The target is a bacterial purine nucleoside phosphorylase: MKTAMRMLSKTDFIIPDWPAPANVKAIQTTRNGGFSVAPYHSLNLGEHVQDDALSVTKNRQLLRQYLPSEPVWLNQVHGIEVIDAAISPCLEDADASFSTHKNVVCVTMTADCLPVLLCNQEGTAVAAIHAGWRSLCDGVIEATIKTLGMQSSDLMAWLGPAIGPKAFEVGHEVLLAFMTQDTQAEQAFSPVGNKWLADLYLIARQRLNKQGITKIYGGGECTYHNSDQYFSFRRDGITGRMATMIWFE

The starting design is a 69-residue minibinder: DDDDDDDDDPASKAKRRKTKNELMEFLREAKKKHAEGEGGDPDDEDSYNFTAEQLDRMKDIIDYVTKRL

In silico complex, binder last:
Amino acid sequence: MKTAMRMLSKTDFIIPDWPAPANVKAIQTTRNGGFSVAPYHSLNLGEHVQDDALSVTKNRQLLRQYLPSEPVWLNQVHGIEVIDAAISPCLEDADASFSTHKNVVCVTMTADCLPVLLCNQEGTAVAAIHAGWRSLCDGVIEATIKTLGMQSSDLMAWLGPAIGPKAFEVGHEVLLAFMTQDTQAEQAFSPVGNKWLADLYLIARQRLNKQGITKIYGGGECTYHNSDQYFSFRRDGITGRMATMIWFE
Amino acid sequence: DDDDDDDDDPASKAKRRKTKNELMEFLREAKKKHAEGEGGDPDDEDSYNFTAEQLDRMKDIIDYVTKRL
């Protein structure tokens, strides 16, 4: 007798709503549909957040059923290193990966940090970027575009769920780090008490625009406020991780 | 001081001055840390390792930001 396969519901993940080529595939997980218990309830994909290891394995196996290969998981270090997912081992120190090979799954994991997906119009190159504020400020988006080496007019971007501009309180050092590089970043900050609210989505759009990418989609969610759908480190401290994945066929 | 916007109400002017003072204090401390060889901790979400060039520009950036509040 075969055991019935456990499957994710349509509401447990998000398919990016963007005009990517039909052969480009992407999945954004939510917190829902997995085996983990509180405080990781339920689709935790992170191995380094002290969840039960068997639960994470089962969660990744659920996800694997929707993927052409195992995601090339990164050891994300809030830097700007970009790796070639087709030839790099898992858990390299990097905050972005790309592939020009079919059926290689690029991935980033988040719980508030901004995930960014890139693909070209021809459907022959993809990338996944972990854009926490430090990596975003230091140029991880720019480094990924440079590594792809394609004309920016051929690229499009999708911005996955991150902590939103009504929740992301930061100190003076974050404001000043962005402003000393580019005063346009002022538009992404609003004062709140003795701190600032920061808009990661707007900063990412500004950086993408400066690189010549104008086809930018997504970016309306808030992981902090939507606790039914998203893990949020700023909200909960001890929590799970979501994944944002892209490949082409 | 000489750059205050005369069209703002007193509460807005006071908030702008307070914010400028806080940012200037941050700059003073950041310069001190940089001179002592101390930088941002990558594990601290609120820290950043400023270069000497960024610190040199920071006074003008603070003036720019606070005038537009």

The site centres on the target's helical stretch from H172 to E186, flanked by P191, G193 and W196 on one side and W133, R134 and D138 on the other. The binder meets it with two helices and the loop between them. Below, residues numbered up to 69 are the binder's, and all higher numbers are the target's. All structures and effects on binding come from computational prediction, and none from laboratory measurement.

What does L23→M do in the first helix, where leucine rests against the target's H172 and L176?

Predicted affinity is higher, and this candidate becomes the incumbent, the design on which further edits are made. Methionine keeps both contacts and also reaches W196, while T19 loses touch with that ring. A longer, flexible chain probably suits this space.

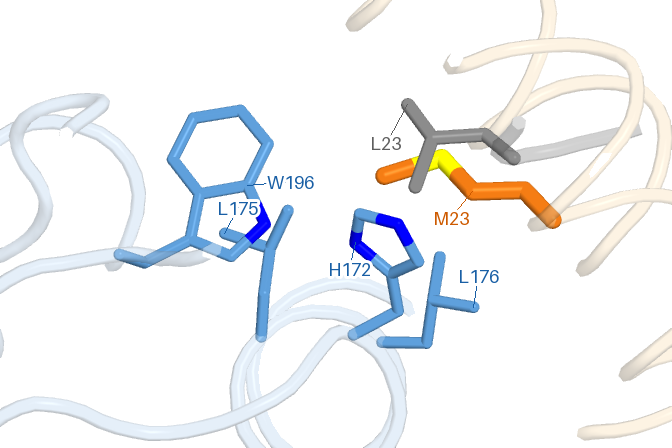
L23→M near H172, L176 and W196, with the old side chain gray, the new one orange and target residues blue. Only one of the repeated predictions is pictured each time, with dashes for its possible hydrogen bonds; the text follows the consensus of the predictions, so the two can differ.

What about Q54→L with R57→H, when Q54 hydrogen-bonds to T180 and the A177 backbone, and R57 to the T180 backbone?

The pair has lower predicted affinity and is dropped. L54 still touches T180, but its side chain cannot hydrogen-bond, and H57 finds no lasting partner. Losing those bonds is the likely cost, though neither edit can be blamed alone.

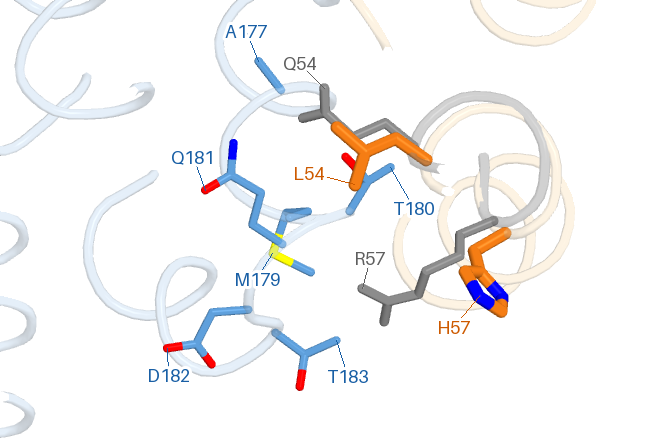
Q54→L and R57→H beside the target's A177, T180 and Q181.

How do K15→Y and F26→V fare, given that lysine only grazes G193 and phenylalanine lies against E173 and L176?

Together they give higher predicted affinity, and both join M23 in the incumbent. Y15 hydrogen-bonds to the G193 backbone, while the smaller V26 keeps the ring's partners. The new bond may anchor the first helix, but its effect cannot be separated from that of valine.

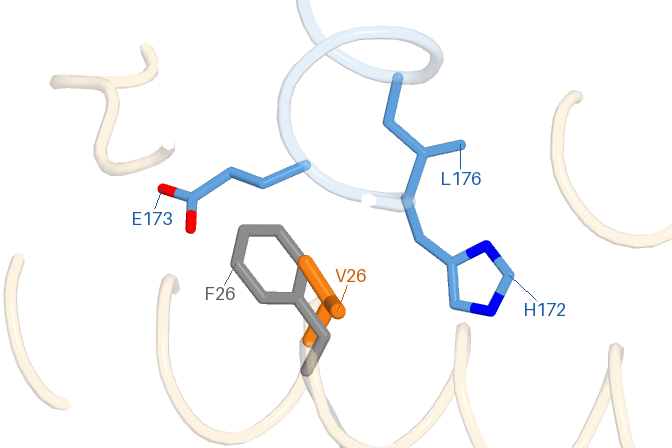
F26→V beside the target's H172, E173 and L176.

What follows from T19→M with E45→P, where threonine brushes H172 and E45 makes backbone hydrogen bonds with W133 and R134?

Predicted affinity is about the same, so the incumbent stays. M19 touches H172, N194 and W196, but M23 loses W196, and P45 retains only the bond to R134. The contacts shift with no evident net benefit.

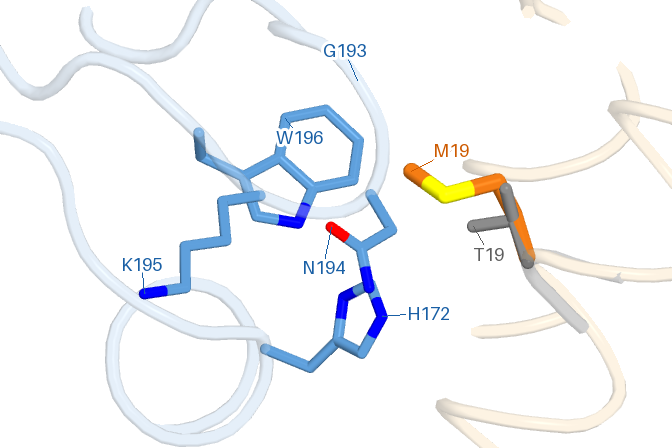
T19→M near the target's H172, N194 and W196.

In the second helix, I61 sits against M179 and T180, so what does I61→F do?

Predicted affinity is far lower, and isoleucine is kept. The ring holds both contacts and adds T183, but Q54 loses its bond to A177 and M58 parts from T180. The extra bulk probably keeps neighbouring residues from settling against the target helix.

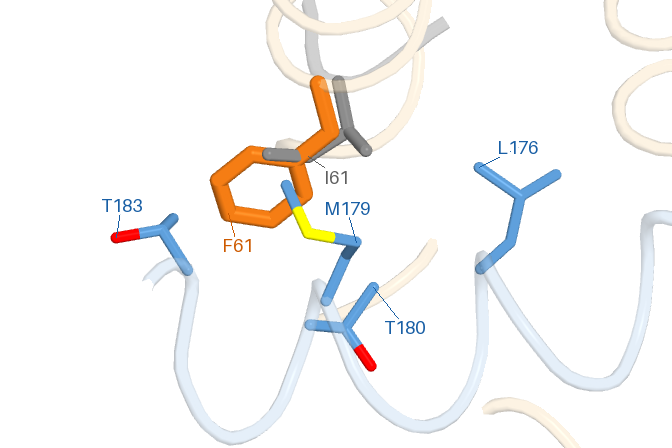
I61→F among the target's M179, T180 and T183.

And Y64→M, replacing a tyrosine that leans on M179 and E186 and hydrogen-bonds to the latter?

There is little change in predicted affinity, and Y64 stays. Methionine touches T183 instead, and R68 fits less closely against E186. This suggests that the tyrosine's hydrogen bond is dispensable, although new contacts in the binder's loop might compensate.

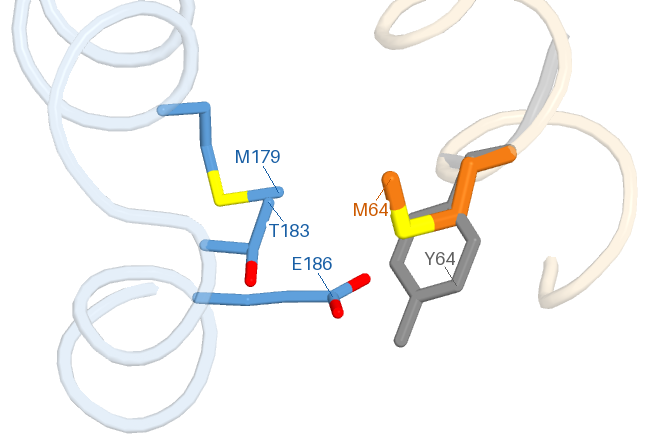
Y64→M near the target's M179, T183 and E186.

What does T19→M do alone, in place of the threonine that skims H172?

It leaves predicted affinity essentially level and is not adopted. M19 again reaches H172, N194 and W196, this time without costing M23 its contact. The added contacts do not explain why nothing is gained.

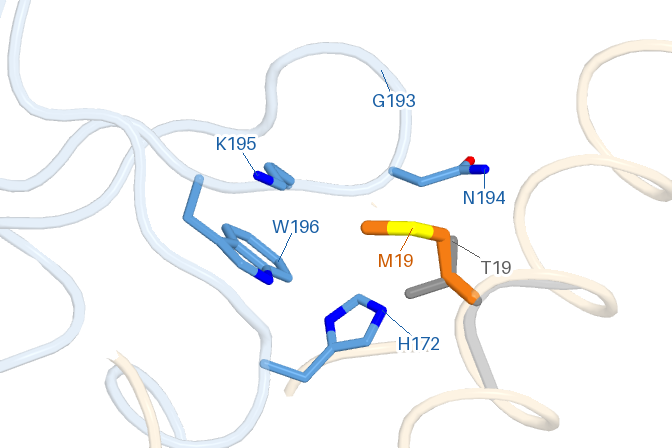
T19→M beside the target's H172 and residues G193 to W196.

What if T19→M, next to H172, comes with D63→N, at an aspartate with no stable target contact?

Predicted affinity roughly matches the incumbent's, and neither edit is kept. M19 finds the same partners as before and N63 finds none, so the charge at 63 seems to matter little.

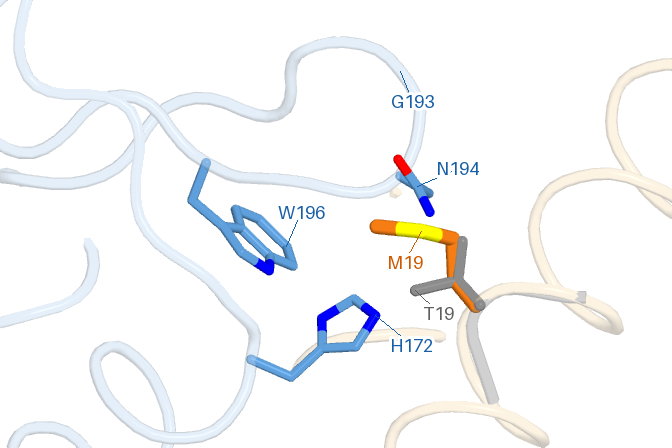
T19→M with the target's H172, G193, N194 and W196.

How does K18→R turn out, at a lysine that has no regular partner on the target?

Predicted affinity hardly moves, and K18 remains. Arginine does not engage the target either, and it preserves the positive charge, so the interface probably sees little difference.

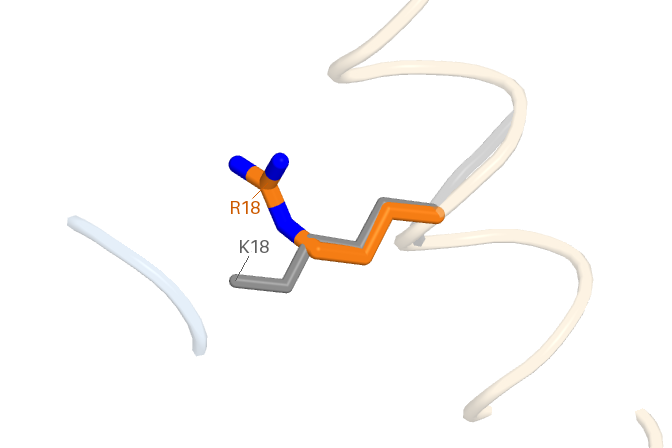
K18→R, with no target residue near enough to be drawn.

What comes of E22→Q with E45→P, when E22 hydrogen-bonds to H172 and E45 has backbone bonds with W133 and R134?

This candidate is about even in predicted affinity and is set aside. Q22 keeps the bond and also rests against H172, while P45 holds on to R134. Both replacements appear to preserve enough of the original interactions.

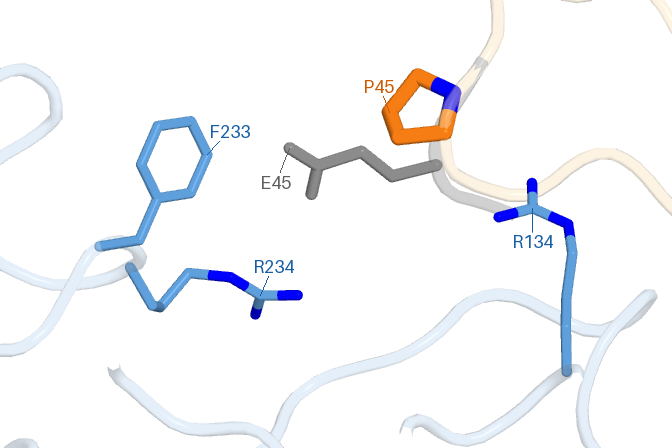
E45→P near the target's R134, F233 and R234.

And E45→P by itself, at that same link to W133 and R134?

Predicted affinity is much the same, so E45 stays. This time the surviving backbone bond is to W133. Proline lacks an amide hydrogen but can still accept a bond through its carbonyl, which may be why the loop tolerates it.

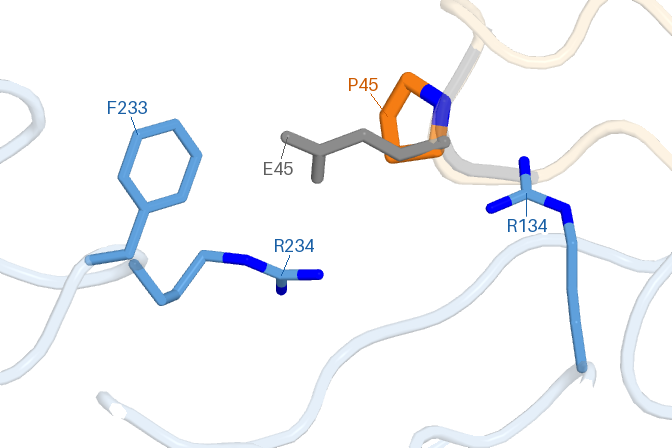
E45→P alongside the target's R134, F233 and R234.

What happens with M58→Y, where methionine lies across L176 and T180?

The candidate has much lower predicted affinity and is discarded. Tyrosine touches L176 but loses T180. A rigid ring with a polar tip probably cannot follow this surface as methionine does.

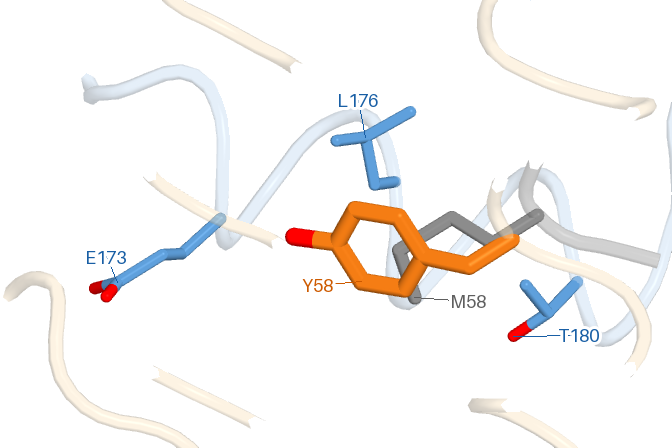
M58→Y beside the target's E173, L176 and T180.

What of M23→L with S47→D, when methionine touches H172, L176 and W196, and serine hydrogen-bonds to R134?

No clear change in predicted affinity results, and the incumbent stands. L23 gives up W196, and D47 only grazes R134. The contacts do not explain why these losses are tolerated, and methionine's earlier advantage may depend on the surrounding sequence.

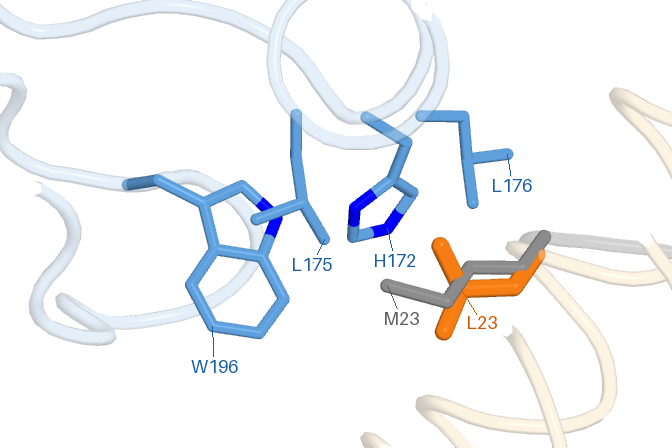
M23→L near the target's H172, L176 and W196.

How does E22→Q do alone, at the glutamate bonded to H172?

Predicted affinity holds about steady, and E22 is retained. Glutamine preserves the hydrogen bond and lies against the histidine, suggesting that this contact needs no negative charge.

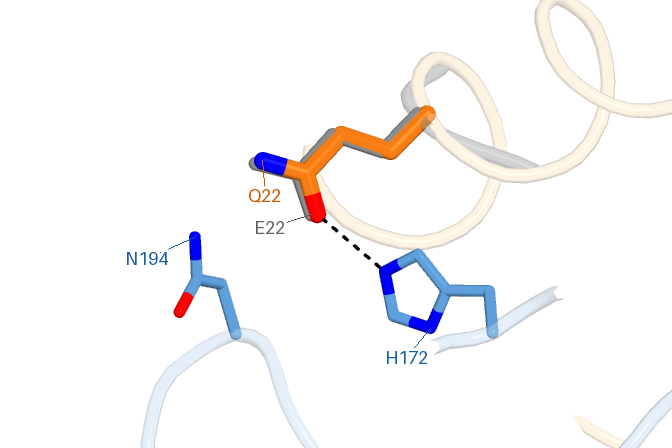
E22→Q beside the target's H172 and N194.

What does M23→W do in the space methionine occupies among H172, L176 and W196?

Predicted affinity ends up far lower, so M23 stays. Tryptophan touches the same residues, but Y15 loses its bond to G193, E22 its bond to H172, and V26 its contact with E173. The large ring likely shifts the first helix out of position.

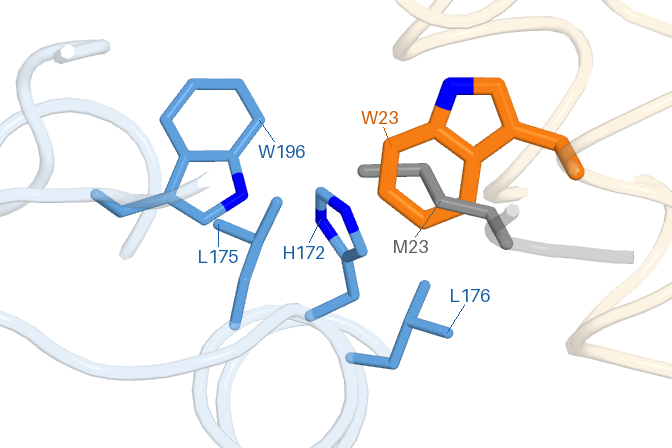
M23→W among the target's H172, L175, L176 and W196.

How about Q54→E with L69→Y, where glutamine bonds to A177 and T180, and the terminal leucine rests on P191 and W196?

Predicted affinity comes out lower, and both edits are dropped. E54 still touches T180 but bonds to Q181 instead, and Y69 makes no lasting contact. Charged glutamate cannot donate a hydrogen bond to a backbone carbonyl. That, the lost leucine contacts, or both could be responsible.

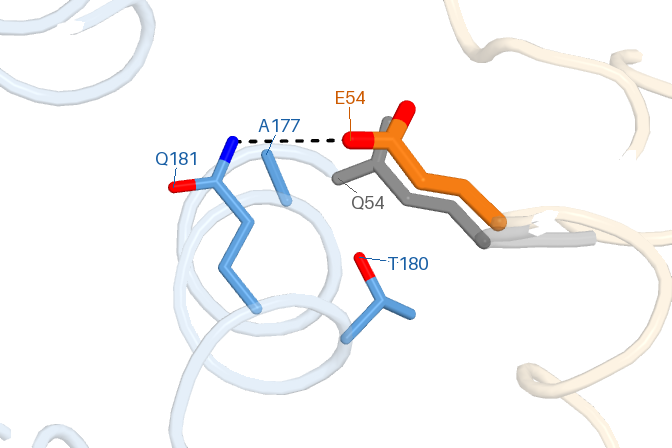
Q54→E near the target's A177, T180 and Q181.

What is the effect of D41→F, at a loop aspartate with no persistent hold on the target?

Predicted affinity is effectively unchanged, and D41 remains. Phenylalanine also finds no stable partner, so its hydrophobic surface probably goes unused.

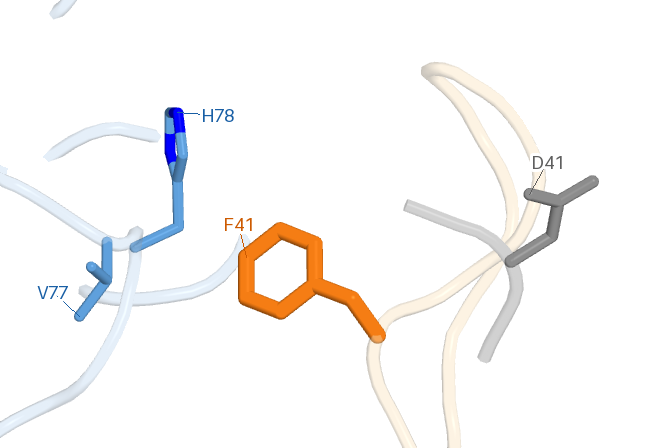
D41→F with the target's V77 and H78, the old binder laid onto the new pose.

The best design overall carries K15→Y, L23→M and F26→V, and has higher predicted affinity than the start and a confidently modelled interface: DDDDDDDDDPASKAYRRKTKNEMMEVLREAKKKHAEGEGGDPDDEDSYNFTAEQLDRMKDIIDYVTKRL

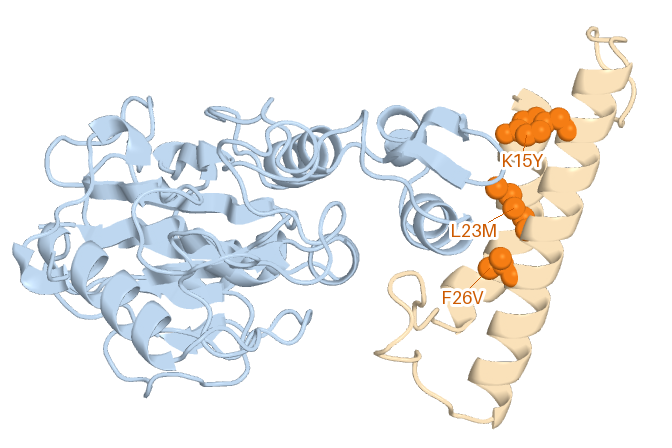
The whole final complex, with the target pale blue, the binder pale orange and side chains that differ from the start as orange spheres.

So what does this target want from a binder?

The predictions favor moderately sized hydrophobic side chains along the target helix: methionine at 23 between H172, L176 and W196, methionine at 58 over L176 and T180, and isoleucine at 61 against M179 and T180. The aromatic replacement tried at each gives far lower predicted affinity, even when it keeps the old contacts.

Around that core, they favor tyrosine at 15, bonded to the G193 backbone, together with valine at 26. They also favor keeping the hydrogen-bond donors Q54 and R57 near T180, and leucine at 69 against P191 and W196, though this evidence comes from paired edits. In the loop, Y48 lies against W133, C137 and D138, and F50 against E173, L176 and A177, but neither is tested by an edit.

The edits tried at 18, 19, 22, 41, 45, 47, 63 and 64 are tolerated without a predicted gain. Extra contacts alone are therefore a poor guide, and the predictions favor side chains that fit without disturbing their neighbours' hold on the target.